Side-chain replacements in a minibinder against an Escherichia coli tetratricopeptide repeat protein

The target is a tetratricopeptide repeat protein from Escherichia coli.

Target sequence: MCDSYIVRQKLNSNKFGIGAFHQYKGRWAKAIDAYEKHTSINPLCAELYYRLGLSYDRCYQWDKAAENYRKALSLDENHPYWHYRLGFVLERSQKYLDAAVAYQFAAQSNIKHISIWYYRSGYAYAKANKYRQSCEMYIKSI

Starting binder sequence: MSLDELVRRLGKALKALIKLVEAEAESDSDSDSDSDSDSDSLFLSLSEWKTQISKAYEKLKDMKEEEEEQQ

Predicted structure:
Amino acid sequence: MCDSYIVRQKLNSNKFGIGAFHQYKGRWAKAIDAYEKHTSINPLCAELYYRLGLSYDRCYQWDKAAENYRKALSLDENHPYWHYRLGFVLERSQKYLDAAVAYQFAAQSNIKHISIWYYRSGYAYAKANKYRQSCEMYIKSI
Amino acid sequence: MSLDELVRRLGKALKALIKLVEAEAESDSDSDSDSDSDSDSLFLSLSEWKTQISKAYEKLKDMKEEEEEQQ
């Protein structure tokens, strides 16, 4: 019974699957509900928090999206794209300095040079009146 | 990096970007205007890129001029 239960839990990684199913169907509110239940069961899984953040992002709840992206990164900090998504929702929340820093981390930590990530960092720095940093990022974007 | 060096470097990079924008305009038969997919990464034309960087460049030059006047 315990072995069967453990095997079912592994095969039923559908806990991502239920949330991911709703995500695939564009049912973001249901995806939020499913992923919140999943984080209660497995609070140390970085990807669950990332997926929850993405679901909030799609629902235009950018503060909650940022909160969950930060939680995901606290559990697994080596994710350039997650830093990029964090920057995006911070920018939408008009937290421009934080957004610029997140975009910069994303661009600098990515193996592949992504010019538009440097551009978005520079743009956010400019919105935060950080023109030296803005121009440093813009140089790298070109 | 000093403001002088930043102005020099950004000016050089912006000159290169202007050449790319001009080259894009010369190939205007390639109508690529209908790409409206990803709202957070794909809306930026080279012309918009140039416009925003030019604004920051002018601000940087103002900051350099102000620093020189305070000396």

All structures and outcomes described here are predictions from a model, and none comes from an experiment.

1. With the starting binder as the parent sequence, aspartate in place of Leu10 (helix 1) and lysine in place of Ala56 (helix 3) are predicted to weaken binding greatly. In the parent, Leu10 rests against target Cys135 and Ile139, and Ala56 against target Tyr138. The variant cannot be placed reliably on the target. Both replacements bring charge to nonpolar contacts, a plausible cost, although their effects cannot be separated.

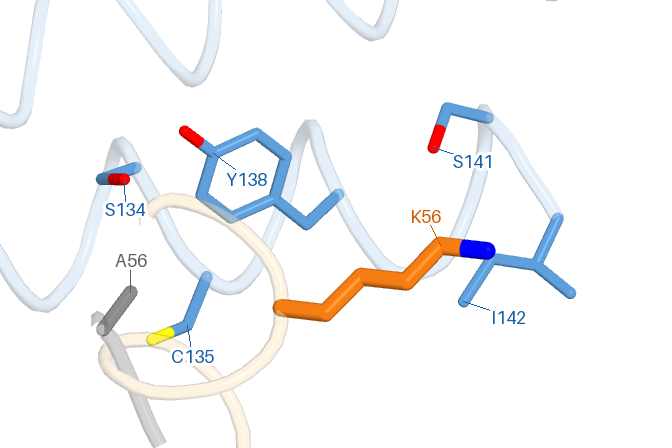
Lysine in place of Ala56, overlaid on the parent's pose near target Cys135 and Tyr138, with the old side chain gray, the new one orange and target residues blue. Throughout, dashed lines are the polar contacts of just the one model drawn; the text counts only contacts that most of the models share.

2. Leucine in place of Trp49 and valine in place of Gln52, both in helix 3, make predicted affinity fall sharply. The parent's Trp49 spans target Ser115, Ile116, Tyr119 and Ser141, with a hydrogen bond to Ser141, while its Gln52 meets target Tyr119 and Tyr123. No dependable binding geometry emerges for the variant, and either of the smaller, nonpolar side chains could be responsible.

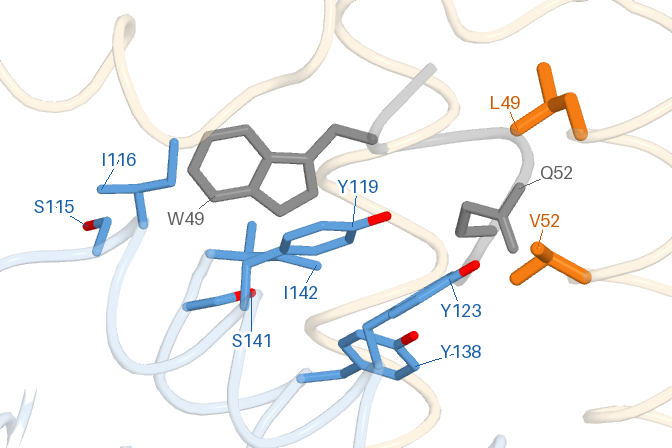
Leucine in place of Trp49 and valine in place of Gln52, overlaid on the parent's pose near target Ile116, Tyr119, Tyr123 and Ser141.

3. The variant with asparagine in place of Gln52 is predicted to bind more tightly. Glutamine only lies against target Tyr119 and Tyr123, whereas asparagine forms a hydrogen bond to Tyr119 and still touches Tyr123. Binder Ile53 also gains contact with target Tyr119. Shortening the side chain by one methylene appears to position the amide better beside these tyrosines. This variant becomes the parent sequence.

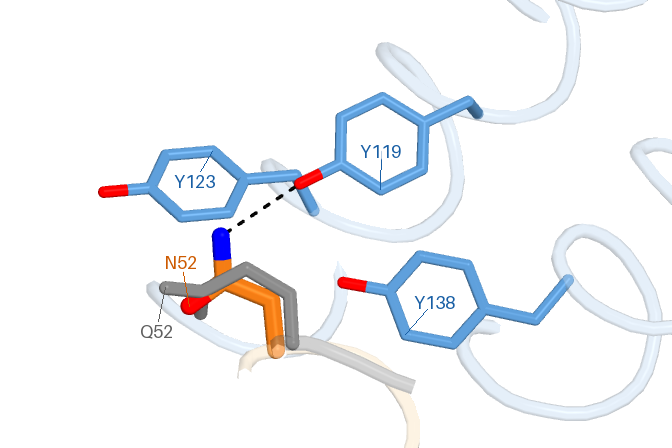
Asparagine in place of Gln52, with target Tyr119, Tyr123 and Tyr138.

4. Glutamate in place of Asp36, in a binder loop, leaves predicted affinity about the same. Neither residue makes lasting contact with the target, and the negative charge is conserved, so the added length probably has little to act on. The parent sequence is kept.

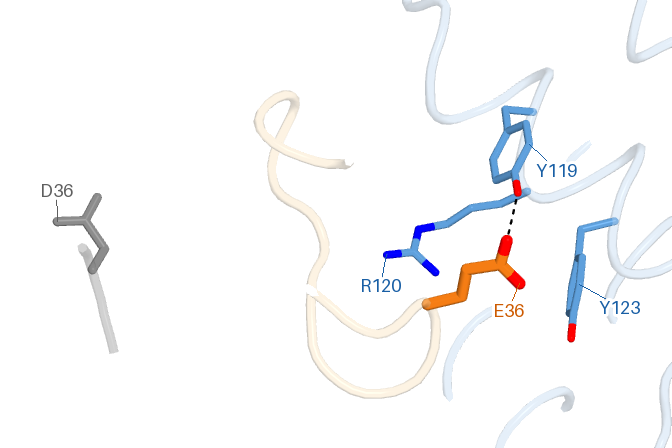
Glutamate in place of Asp36, with the parent overlaid on the variant's pose and target Tyr119, Arg120 and Tyr123 drawn.

5. With proline in place of Leu44, in helix 2, the variant is about as likely to bind as the parent, by the model. Leucine touches target Tyr119, and proline touches both Tyr119 and Ile116. Binder Phe43 also reaches target Ile116, binder Leu6 reaches target Cys135, and binder Leu42 gains a backbone hydrogen bond to target Arg120. However, binder Ile53 loses target Tyr119. The gains may be offset by that loss or by proline's backbone restrictions, and the replacement is not carried forward.

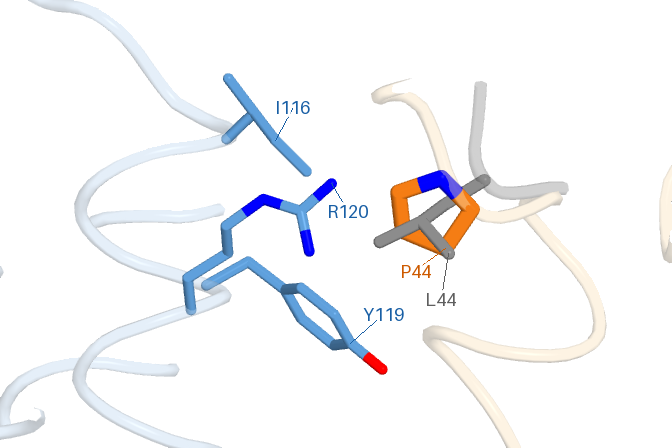
Proline in place of Leu44, with target Ile116, Tyr119 and Arg120.

6. Phenylalanine in place of Leu6, in helix 1, is predicted to destabilize the complex severely. Leucine lies along target Arg132 and Glu136, charged residues whose carbon stems can offer a nonpolar surface. The variant's position on the target is uncertain, so its new contacts are unknown. A rigid aromatic ring may fit poorly in a space that suits leucine.

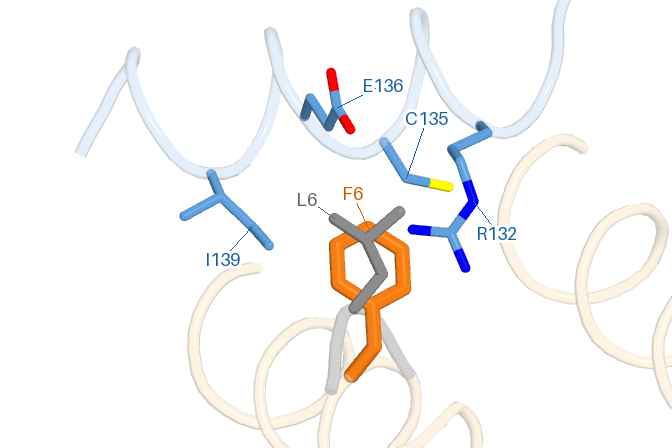
Phenylalanine in place of Leu6, with target Arg132, Cys135, Glu136 and Ile139.

7. With proline in place of Ala56, predicted affinity falls steeply. Proline keeps alanine's contact with target Tyr138 and adds target Ala126, and binder Asn52 gains a backbone hydrogen bond to target Tyr138. Earlier in the same helix, though, binder Trp49 loses target Ser115 and Ser141, and binder Ile53 loses target Ile142. Proline lacks the backbone hydrogen that a regular helix uses for bonding, so distortion of helix 3 is a likely explanation.

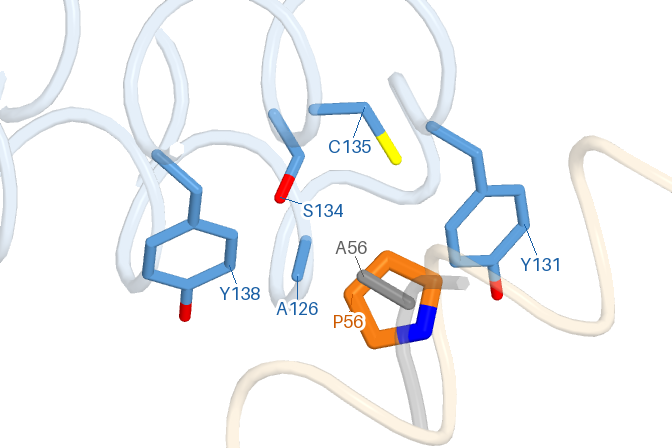
Proline in place of Ala56, with target Ala126, Tyr131 and Tyr138.

8. Phenylalanine in place of Met63, in helix 3, is predicted to weaken binding. Methionine leans on target Tyr131, but phenylalanine finds no stable partner, and a new contact between binder Leu6 and target Cys135 does not compensate. The flexible methionine chain probably adapts to the tyrosine in a way that the stiffer ring cannot.

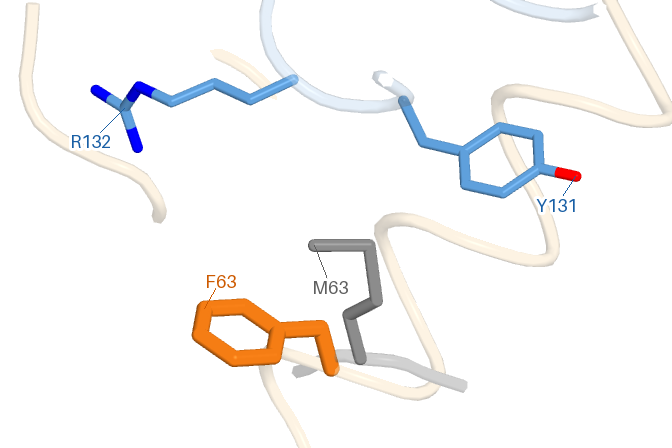
Phenylalanine in place of Met63, with target Tyr131 and Arg132.

9. The variant with phenylalanine in place of Trp49 and tryptophan in place of Leu60, both in helix 3, is predicted to bind much more weakly. Phe49 retains target Tyr119 but gives up Ser115, Ile116 and Ser141. Where Leu60 touches only target Cys135, Trp60 also reaches target Tyr131 and Arg132. The binder shifts: its Met1 and Leu6 both part from target Arg132, and its Leu10 trades target Cys135 for Ile142. The bulk of Trp60 may displace helix 1, but neither replacement is tested alone.

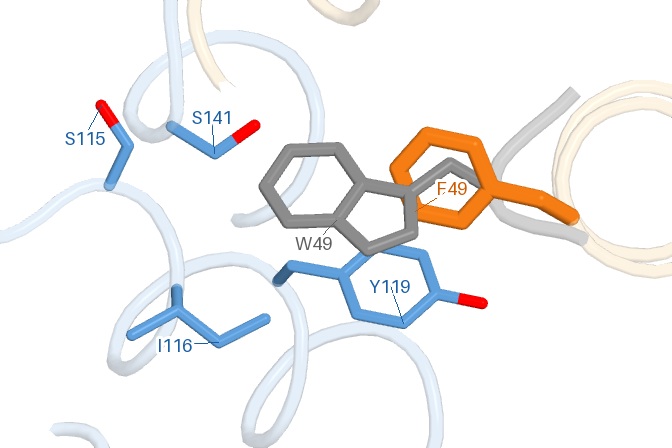
Phenylalanine in place of Trp49, with target Ser115, Ile116, Tyr119 and Ser141.

10. Arginine in place of Asn52 and leucine in place of Lys59, both in helix 3, make the variant far less likely to bind, by the model. In the parent, Asn52 is hydrogen-bonded to target Tyr119 and touches Tyr123, while Lys59 lies against target Tyr131. The variant has no well-defined bound arrangement. Arginine may be too long for its site, or leucine may be a poor substitute for lysine's slender, charged chain beside an aromatic ring.

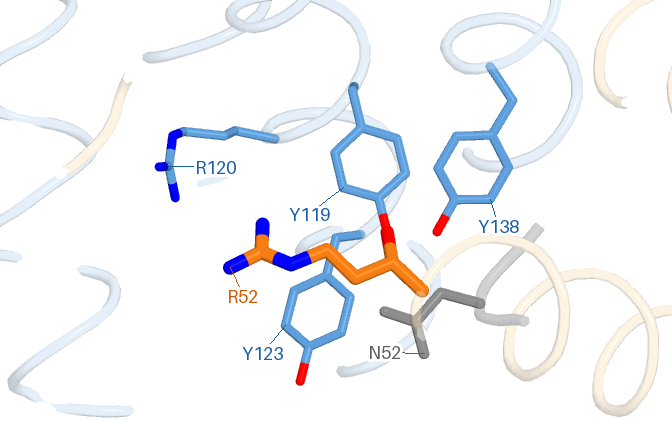
Arginine in place of Asn52, with target Tyr119, Arg120 and Tyr123.

11. With serine in place of Asn52, predicted affinity falls. Serine keeps the hydrogen bond to target Tyr119 and nestles against that residue, but it no longer reaches target Tyr123. Binder Ile53 also loses target Tyr119. The hydrogen bond alone therefore seems insufficient, and serine may be too short to bridge the tyrosines.

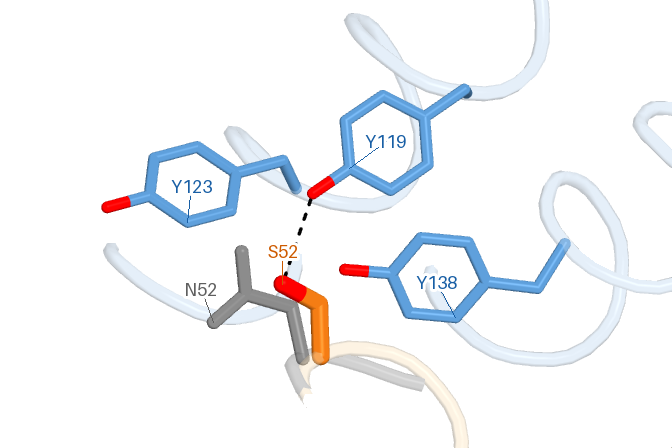
Serine in place of Asn52, with target Tyr119, Tyr123 and Tyr138.

12. Glutamate in place of Arg9, in helix 1, is predicted to leave binding essentially unchanged. Each side chain only grazes target Ile139. Tolerance of a charge reversal suggests that this position contributes little to the interface. The parent sequence keeps Arg9.

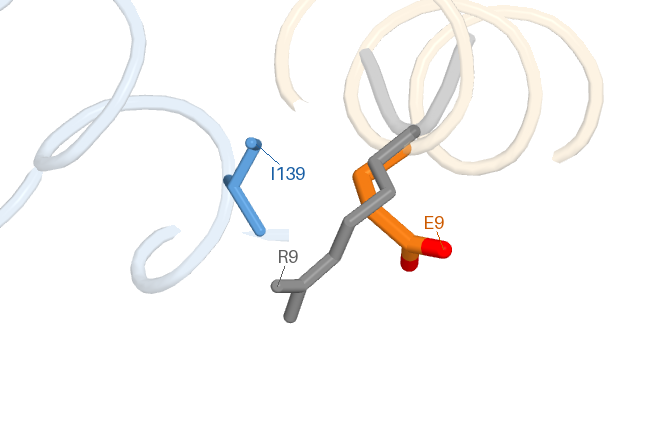
Glutamate in place of Arg9, with target Ile139.

13. Glutamate in place of Asn52 is predicted to destabilize the complex. Like the original glutamine, it contacts target Tyr119 and Tyr123 without the hydrogen bond to Tyr119. A hydrogen bond gained between binder Trp49 and target Ser141 does not make up the difference. Together with the glutamine and serine results, this suggests that asparagine suits the site because it combines the bond to target Tyr119 with contact to target Tyr123.

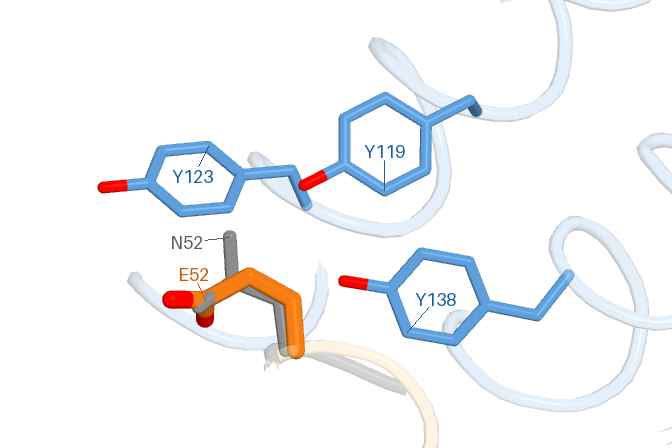
Glutamate in place of Asn52, with target Tyr119, Tyr123 and Tyr138.

14. Leucine in place of Trp49 and glycine in place of Asn52 are predicted to weaken binding drastically. The parent's residues together cover target Ser115, Ile116, Tyr119, Tyr123 and Ser141, whereas the variant yields no trustworthy complex. Glycine removes the hydrogen-bonding amide and tends to loosen helices. Leu49 also appears in variant 2, but both times position 52 changes with it, so its own effect remains unresolved.

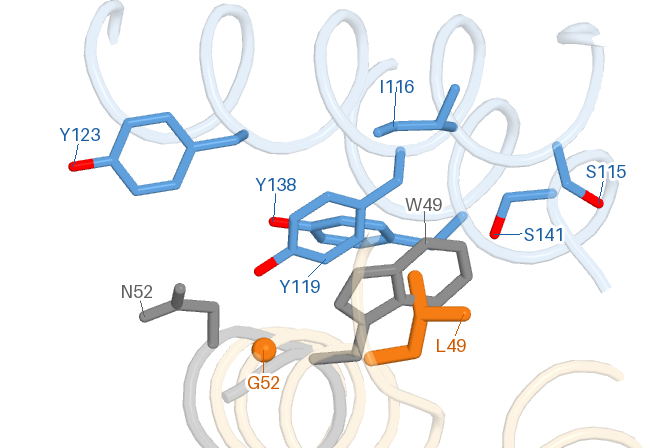
Leucine in place of Trp49 and glycine in place of Asn52, with target Ile116, Tyr119, Tyr123 and Ser141.

15. With arginine in place of Leu14 (helix 1) and leucine in place of Lys59, predicted affinity falls a long way. In the parent, Leu14 only brushes target Ile142, and Lys59 contacts target Tyr131. The model cannot settle on a placement for the variant. Leu59 is shared with variant 10, which casts suspicion on it, but a charge at position 14 could equally disturb the binder's fold.

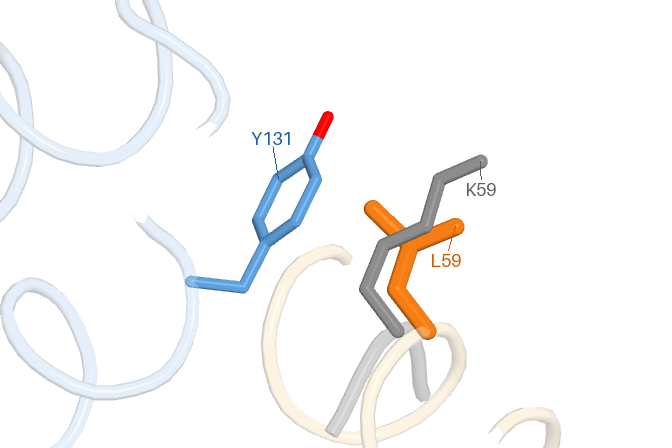
Leucine in place of Lys59, with target Tyr131.

16. The variant with phenylalanine in place of Leu14 is predicted to bind far more weakly. Both residues make only marginal contact with target Ile142, and binder Leu6 gains target Cys135, so the contacts do not explain the result. One possibility is that Leu14 helps the binder's own helices fit together.

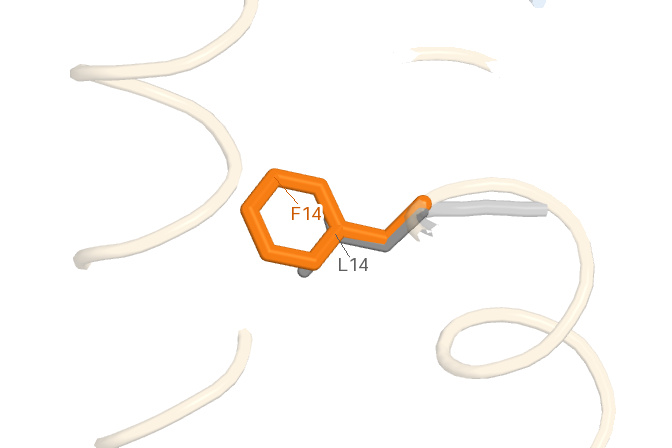
Phenylalanine in place of Leu14, with no target residue near enough to be drawn.

17. Lysine in place of Ala16 (helix 1) and glutamine in place of Trp49 are predicted to strengthen binding. Ala16 has no persistent target contact, and Lys16 just skims target Ile142. Gln49 keeps target Tyr119 but drops tryptophan's contacts with target Ser115, Ile116 and Ser141. These changes do not account for the gain, and neither replacement can be credited alone. They do indicate that a large aromatic residue at position 49 is dispensable, at least alongside Lys16. Both replacements are carried forward.

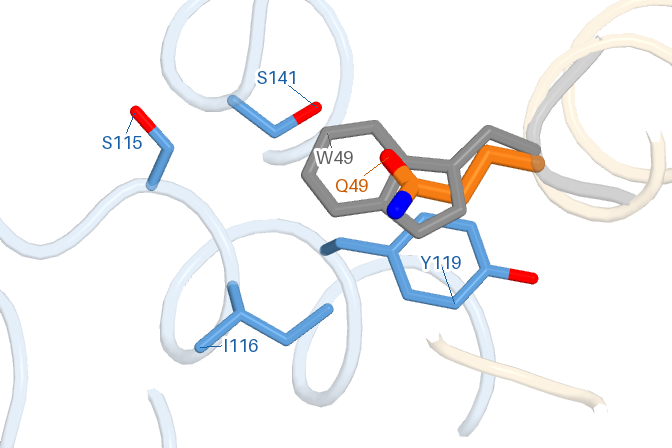
Glutamine in place of Trp49, with target Ser115, Ile116, Tyr119 and Ser141.

Variant 17 is the best design overall, with lysine in place of Ala16, glutamine in place of Trp49 and asparagine in place of Gln52. It is predicted to bind much more tightly than the starting binder, and its interface is modelled with confidence.

Final binder sequence: MSLDELVRRLGKALKKLIKLVEAEAESDSDSDSDSDSDSDSLFLSLSEQKTNISKAYEKLKDMKEEEEEQQ

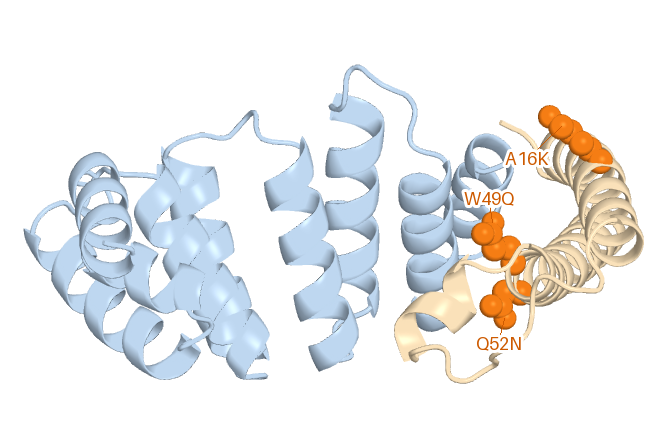
The whole final complex, with the target pale blue, the binder pale orange and the side chains that differ from the start as orange spheres.

The predictions favor a binder that covers the target's surface from Tyr131 to Ile142 mainly with aliphatic side chains. In helix 1, Leu3 and Leu6 meet target Arg132, Leu10 meets target Cys135 and Ile139, and Ala13 and Leu17 meet target Ile142. In helix 3, Ile53 spans target Tyr119, Tyr138 and Ile142, the small Ala56 sits against target Tyr138, Leu60 covers target Cys135, and the flexible Lys59 and Met63 lie on target Tyr131. Helix 2 adds Asp40 against target Phe88. Several of these binder positions are never varied, so their roles rest on modelled contacts alone.

Beside target Tyr119 and Tyr123, the predictions favor a short amide at binder position 52, where asparagine outperforms glutamine, glutamate and serine. Glutamine at binder position 49 is favored when paired with lysine at 16, while the replacements tried at 9, 36 and 44 make little difference. The predictions argue against phenylalanine at binder positions 6, 14 and 63 and against proline at 56. Less certainly, because the evidence comes from paired replacements, they also disfavor aspartate at 10, arginine at 14, leucine or phenylalanine at 49, valine, arginine or glycine at 52, lysine at 56, leucine at 59 and tryptophan at 60.